A proline set within a helix, flanked by methionine, histidine and valine side chains, was the most distinctive residue of the site. The target was 50S ribosomal protein L7Ae, an RNA-binding protein, and the binder was a helical miniprotein of 84 residues. Every structure and every effect on binding was computed, not measured.

Target sequence: MTDDSEKALELVEIARTTGKIRKGSNEVTKMLERGKAKLVVVASDASPPEIIMHLPVLAKEKNVPYVTVSSKEDLGAAAGLPVPTSAVAVVDEGDAKTLLKQLSTKGE

Starting binder sequence: MSPRDEIARLIREALDAGIYDSEPLYELVERGVREIPPAELLGLFLEYFDAVLADPRKYGVSEAQVRASRARFAAIHDRIRARQ

This is the structural model for those sequences.
């Protein structure tokens, strides 16, 4: 019932069009390691879940907000992909600064 | 019981039961991120992956997938140590 997942999907969509996002577990991992990720969003129904299992720990270690959404189809759609996607990193929030602030303070 | 001890207990129960089930494990990682320091959580999961890799047939797993997960956790663990 949380609107954090809805806010995260909206943020991804805004960042896709007005900012910069990276898609896929490997790319998200790279953005976190390089200190470029401002938000990480993962789908809890990822298949196989092993490809995203490390991301919560890495995001916490890098002090990057982390949000789980329930549907890889929804995350893929928000990221502008014609297929489900398991993970997205927001590198530049573009016009989504308010949403990012809201998720950053709530996601503590 | 401390959060670290409870997470360790849940891991040991999964090992004893011959269970390697990715969705419950992901939930346990997500919980652990909220409750214990990253280095401790990583250590617990590295021990878990090593135990699974010692007898992959018991868990019905792809050895390659478990090794990939272990490598990802180890890389994070190494980076934390390198900053100390």

A script chose the swaps, and each mutant was built on and compared with the best design so far, called the current lead. The starting binder, which had no reliably predicted position on the target, was the first to fill that role.

## Mutant 1

Swapping binder valine 29 to tyrosine and glutamate 47 to methionine decreased predicted affinity. The positions lay in helices 2 and 3, respectively. Neither this mutant nor the starting binder could be placed on the target with confidence, so no contacts could explain the loss. Both swaps were dropped.

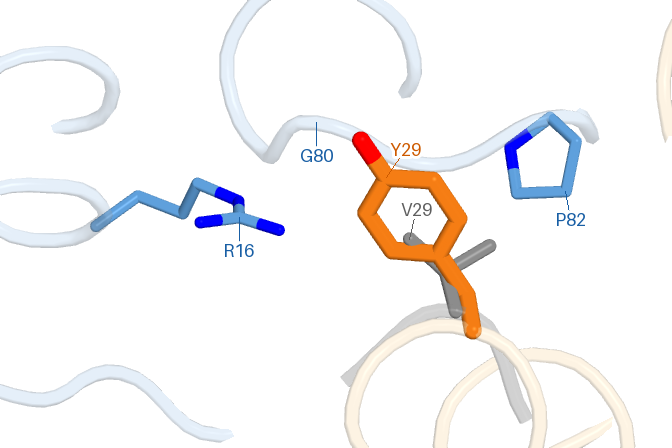
Binder valine 29 to tyrosine, with the old binder laid onto the new pose, showing the old side chain in gray, the new one in orange and target Arg16, Gly80 and Pro82 in blue. Here and below, any dashes link polar atoms that lie close in one sampled model; the text counts only contacts that most of the models share.

## Mutant 2

With valine 33 to alanine and isoleucine 76 to asparagine, predicted affinity decreased. Both swaps took hydrophobic bulk from the binder, in helices 2 and 4, but its placement remained too uncertain to tie the result to any contact. The starting binder stayed the current lead.

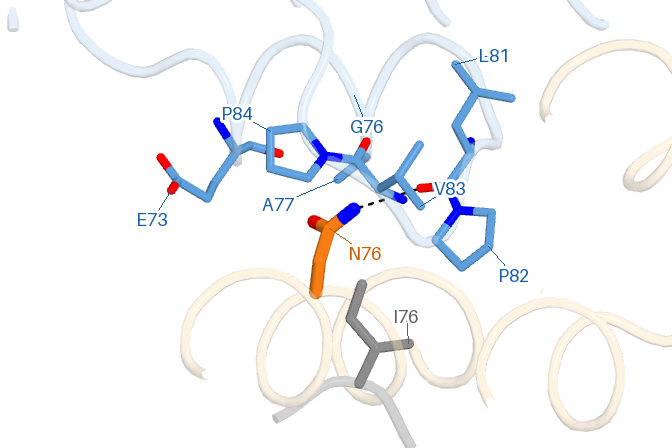
Binder isoleucine 76 to asparagine, with the old binder laid onto the new pose, near target Glu73, Ala77, Leu81 and Val83.

## Mutant 3

Proline 38 to leucine and arginine 72 to leucine brought a large increase in predicted affinity. The binder now took up a well-defined position. Its Leu38, in helix 3, lay against target Val57, Lys60 and Glu61, while its Leu72, in helix 4, rested on target His54.

Leucine plausibly suited the first patch because it could cover both the valine and the hydrocarbon stems of the charged residues. This mutant alone could not divide the credit between the swaps, and both were carried into the current lead.

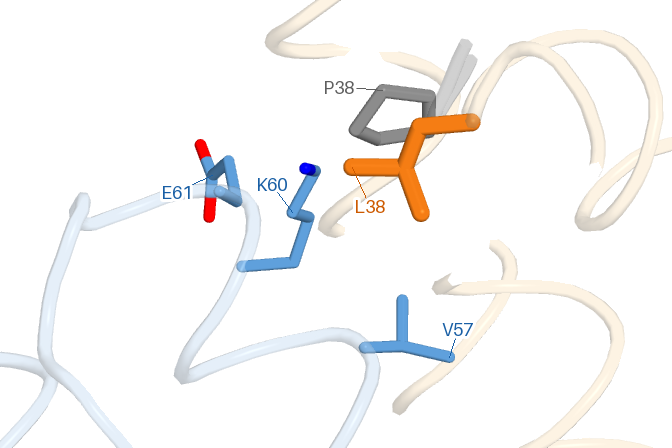
Binder proline 38 to leucine beside target Val57, Lys60 and Glu61.

## Mutant 4

Lysine 58 to arginine, paired with leucine 72 to arginine, left predicted affinity about the same. Binder position 58, in a loop, had no lasting contact with the target in either form. The restored Arg72 still lay against target His54 and added hydrogen bonds to it and to target Asn26, while binder Glu23 lost its contact with target Asp45.

Leucine thus appeared dispensable at position 72, which hinted that Leu38 had mattered more in mutant 3. The current lead was retained.

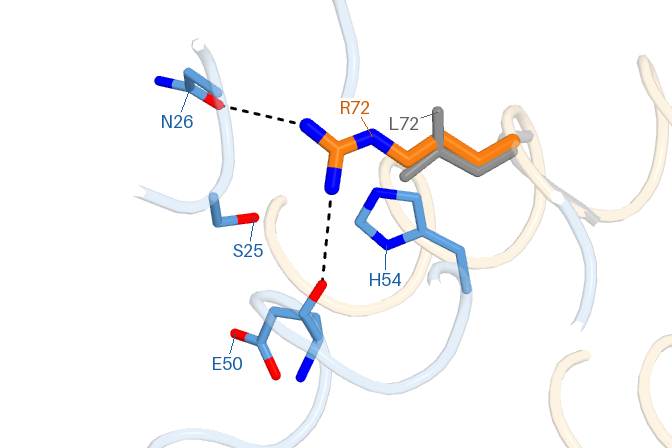
Binder leucine 72 to arginine with target Ser25, Asn26, Glu50 and His54.

## Mutant 5

Changing glutamate 23 to tyrosine and leucine 38 to tyrosine decreased predicted affinity sharply. Binder Glu23 had touched target Asp45, and Leu38 had covered target Val57, Lys60 and Glu61, but the mutant had no dependable placement. A rigid aromatic ring may have been too large for the space that leucine filled, although the swap at position 23 could also have contributed. Neither was kept.

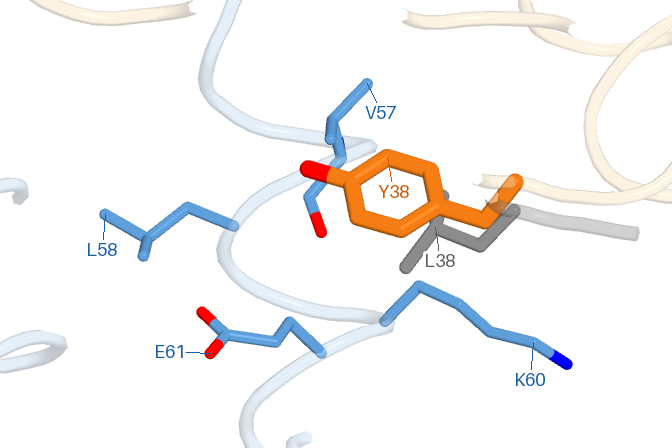
Binder leucine 38 to tyrosine, with the mutant laid onto the earlier design's pose, near target Val57, Leu58, Lys60 and Glu61.

## Mutant 6

Leucine 72 to phenylalanine and phenylalanine 73 to asparagine produced a large decrease in predicted affinity. In the current lead, binder Phe73 spread across target Met53, His54 and Val57, with Leu72 alongside on the histidine. After the swaps, the complex could no longer be modelled with confidence.

Putting a small polar amide over that largely hydrophobic surface seemed the likelier cause, though crowding by the new ring at position 72 was not excluded. The mutant was set aside.

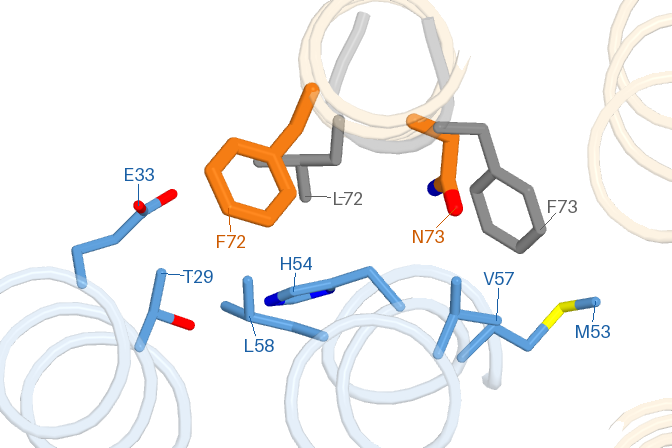
Binder leucine 72 to phenylalanine and phenylalanine 73 to asparagine, with target residues including Met53, His54, Val57 and Leu58.

## Mutant 7

After glutamate 23 to histidine and leucine 72 to serine, predicted affinity was essentially unchanged. Binder His23 kept the contact with target Asp45, and Ser72 still reached target His54. Elsewhere, binder Tyr26 gained a hydrogen bond to target Tyr66, and binder Val29 met target Met53. Binder Leu25, Phe45 and Gln65 lost their respective contacts with target Pro49, Met53 and Glu50.

The gains and losses may have cancelled. Position 72 again looked tolerant, and the current lead stood.

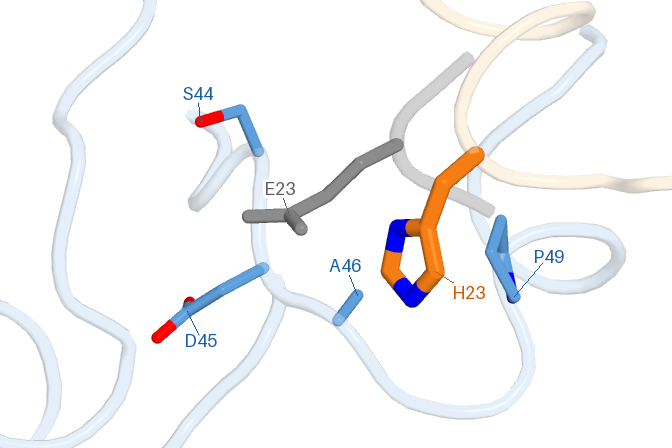
Binder glutamate 23 to histidine near target Ser44, Asp45, Ala46 and Pro49.

## Mutant 8

Aspartate 16 to glutamate and leucine 38 to proline decreased predicted affinity. Binder position 16, in helix 1, did not engage the target before or after. Pro38 only grazed target Lys60, giving up leucine's hold on Val57 and Glu61. Binder Ile76 also came away from target Val57. At target Glu50, binder Tyr20 and Ser69 gained contact while Gln65 lost its hydrogen bond.

Poorer coverage of target Val57 was the simplest reading, since proline's compact ring lacks leucine's reach. The swaps were discarded.

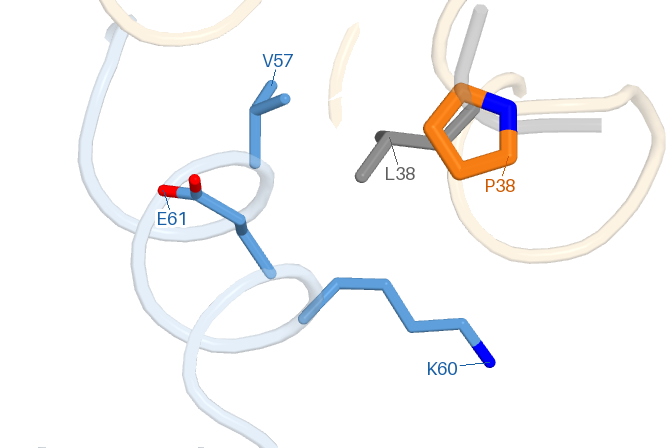
Binder leucine 38 to proline beside target Val57, Lys60 and Glu61.

## Mutant 9

Swapping tyrosine 26 to phenylalanine and serine 69 to threonine increased predicted affinity. Binder Tyr26, in helix 2, had contacted target Val42, Ser44, Ile52 and Pro56 and hydrogen-bonded to Thr68. Phe26 settled instead on a wholly nonpolar group, target Ile52, Met53 and Pro56. Binder Thr69, in helix 4, only brushed target Glu50 and Met53.

The neighbours adjusted too. Binder Ser22 traded a hydrogen bond to the backbone of target Ala46 for one to Glu50, and binder Glu30 reached target Pro56. Binder Tyr20 and Glu23 left target Pro49 and Asp45. Losing the hydroxyl may have let the ring sit more snugly, although neither swap was tested alone. Both entered the current lead.

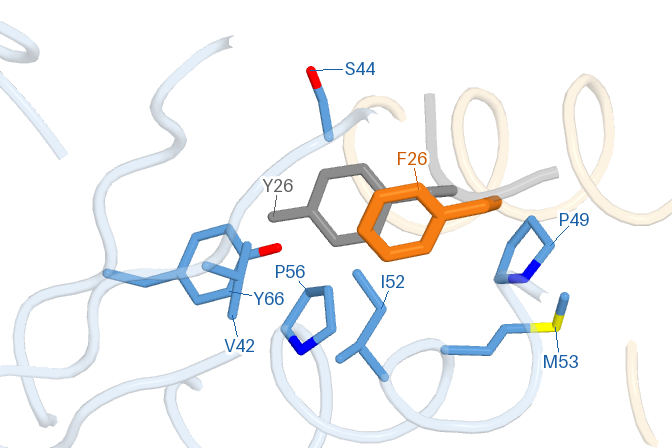
Binder tyrosine 26 to phenylalanine among target residues including Val42, Ile52, Met53 and Pro56.

## Mutant 10

Arginine 4 to tyrosine and leucine 15 to arginine gave an increase in predicted affinity. Both sat in binder helix 1, and neither the old nor the new side chains held any persistent contact with the target, so the interface did not explain the gain. This mutant became the current lead.

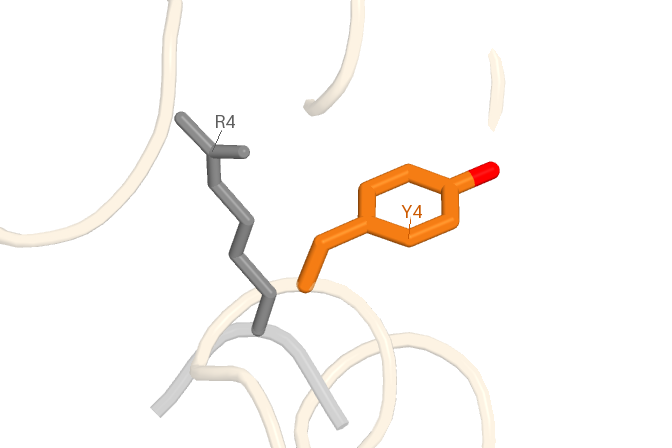
Binder arginine 4 to tyrosine, with no target residue near enough to be drawn.

## Mutant 11

With phenylalanine 26 to tyrosine and leucine 42 to phenylalanine, predicted affinity decreased greatly. Binder Phe26 had covered target Ile52, Met53 and Pro56, and Leu42, in binder helix 3, had touched target Val57. The mutant found no trustworthy position.

Earlier leads had docked with Tyr26, so suspicion fell mainly on Phe42. Its ring may have overfilled the space around target Val57, where other binder side chains already converged. Neither swap went forward.

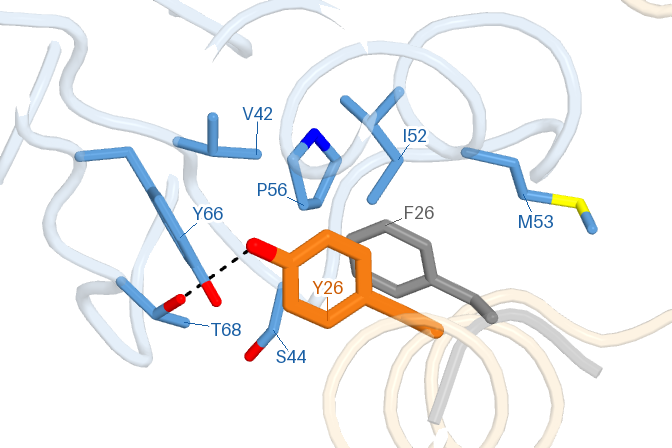
Binder phenylalanine 26 to tyrosine with target residues including Ile52, Met53, Pro56 and Thr68.

## Mutant 12

Tyrosine 20 to asparagine and serine 22 to glycine led to a decrease in predicted affinity. In the binder loop, Asn20 formed a hydrogen bond to target Glu50 where tyrosine had leaned against it. Gly22, in helix 2, lost serine's hydrogen bond to that glutamate and scarcely reached target Pro49.

Binder Phe45 and Phe49 gained contact with target Met53, and binder Thr69 bonded to the backbone of target Glu50, but these did not make up the difference. Lost packing or glycine's flexibility in a helix could have been responsible. The current lead was unchanged.

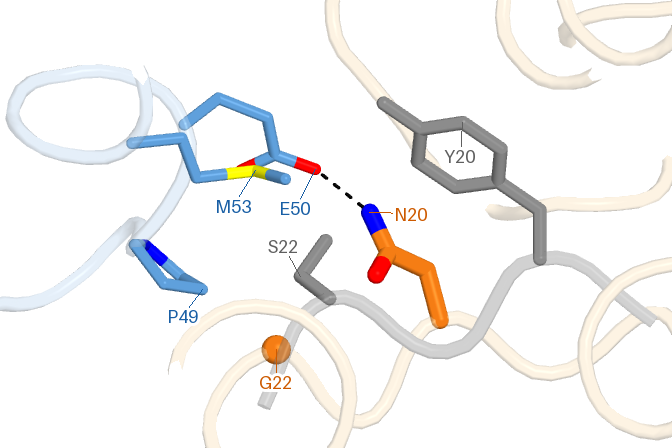
Binder serine 22 to glycine and tyrosine 20 to asparagine near target Pro49, Glu50 and Met53.

## Mutant 13

Changing tyrosine 20 to glutamine and isoleucine 80 to serine decreased predicted affinity steeply. Binder Tyr20 had rested on target Glu50, and Ile80, in binder helix 4, on target Glu61. Neither replacement held its contact, and the salt bridge from binder Arg83 to target Glu61 also disappeared.

The interface had apparently loosened at both ends of the target helix, which might explain the size of the loss. Both swaps were rejected.

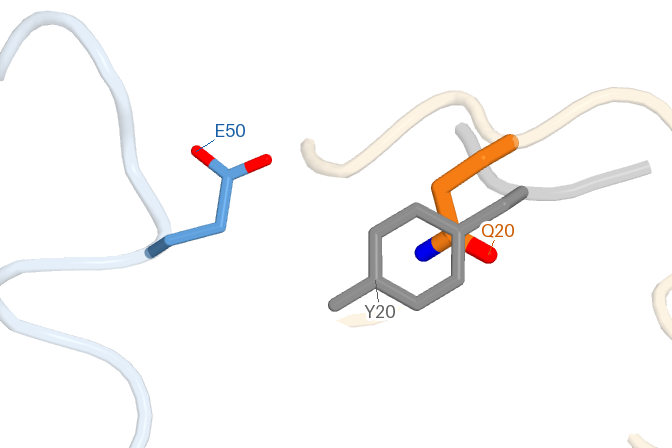
Binder tyrosine 20 to glutamine beside target Glu50.

## Mutant 14

Phenylalanine 26 to serine and glutamate 30 to serine decreased predicted affinity. Binder Ser26 merely skimmed target Ser44 and Ile52, in place of the ring's broad hydrophobic contact. Binder Glu30 had lain against target Pro56 and Tyr66 and hydrogen-bonded to Tyr66 and Thr68, all of which Ser30 hardly reached.

Binder Tyr20 and Leu25 picked up target Pro49, and binder Ser22 moved its hydrogen bond from target Glu50 back to the Ala46 backbone. Serine was probably too short at one or both swapped positions, and the current lead was kept.

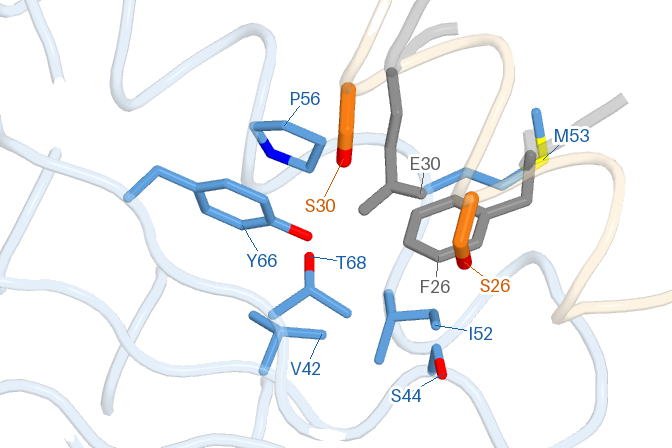
Binder phenylalanine 26 to serine and glutamate 30 to serine, with target residues including Ile52, Pro56, Tyr66 and Thr68.

## Mutant 15

Valine 33 to tyrosine, together with threonine 69 to phenylalanine, caused a large decrease in predicted affinity. Binder Val33 had fitted against target Pro56, Val57 and Lys60, while Thr69 had lightly touched target Glu50 and Met53. With aromatic rings at both positions, the binding arrangement became uncertain. Either ring might have wedged the surfaces apart, and neither was retained.

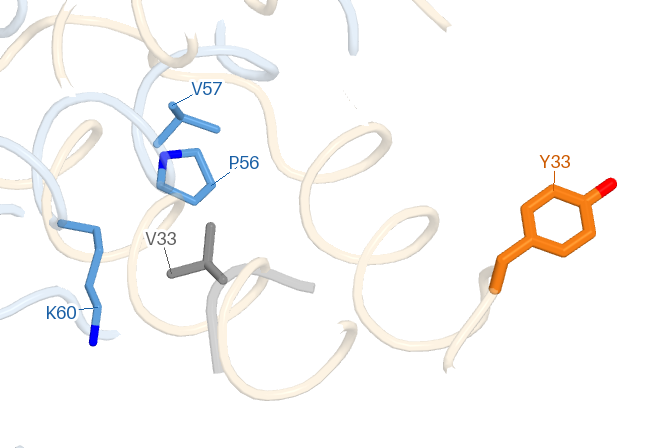
Binder valine 33 to tyrosine, with the mutant laid onto the earlier design's pose, near target Pro56, Val57 and Lys60.

## Mutant 16

After isoleucine 19 to valine and lysine 58 to arginine, predicted affinity increased. Both were conservative swaps in binder loops that made no sustained contact with the target, so the contacts offered no explanation. Arg58 had also appeared in the neutral mutant 4, but with a different partner and background, which left its share unresolved. Both swaps were carried forward.

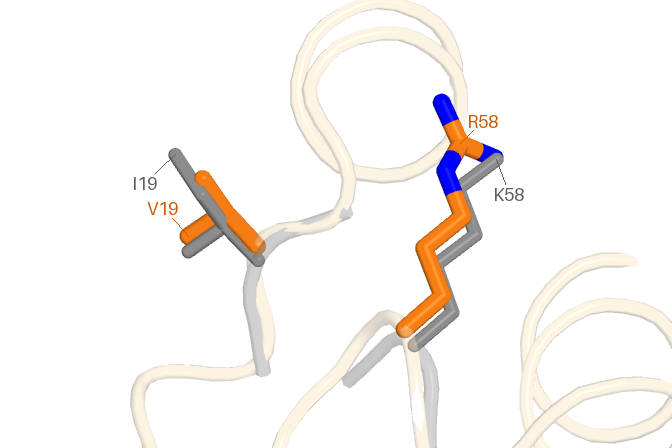
Binder isoleucine 19 to valine and lysine 58 to arginine, with no target residue near enough to be drawn.

## The resulting design

Mutant 16 was the best design overall, with a confidently modelled interface and far higher predicted affinity than the start. It had acquired Tyr4, Arg15, Val19, Phe26, Leu38, Arg58, Thr69 and Leu72.

Final binder sequence: MSPYDEIARLIREARDAGVYDSEPLFELVERGVREIPLAELLGLFLEYFDAVLADPRRYGVSEAQVRATRALFAAIHDRIRARQ

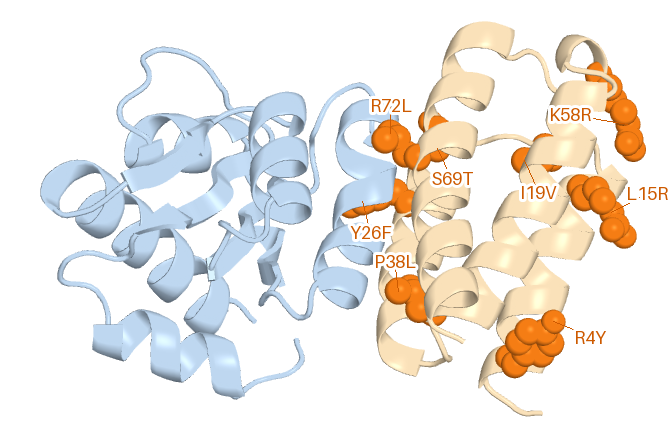
The whole final complex, with the target in pale blue, the binder in pale orange and the side chains that differ from the start as orange spheres.

## What the target wanted

The predictions favored a closely fitted hydrophobic surface around target Pro56 and Val57. The best-supported choice was leucine at binder position 38, accompanied by aliphatic Val29, Val33, Leu42 and Ile76. Phenylalanine suited binder position 26, over target Ile52, Met53 and Pro56, and position 73, over target Met53, His54 and Val57.

Around that core, the favored design supplied polar partners: binder Ser22 for target Glu50, binder Glu30 for target Tyr66 and Thr68, and binder Arg79 and Arg83 for target Glu61, although Arg79 also lay near the like charge of target Lys62. Binder Ile80 added nonpolar contact with the same glutamate. Position 72, facing target His54, accepted leucine, arginine or serine.

Because swaps came in pairs, the cautions about single positions remained inferences. The predictions disfavored mutants that put aromatic rings in place of binder Val33, Leu38 or Leu42, returned proline to position 38, or placed smaller or more polar residues at positions 20, 22, 26, 30, 73 and 80.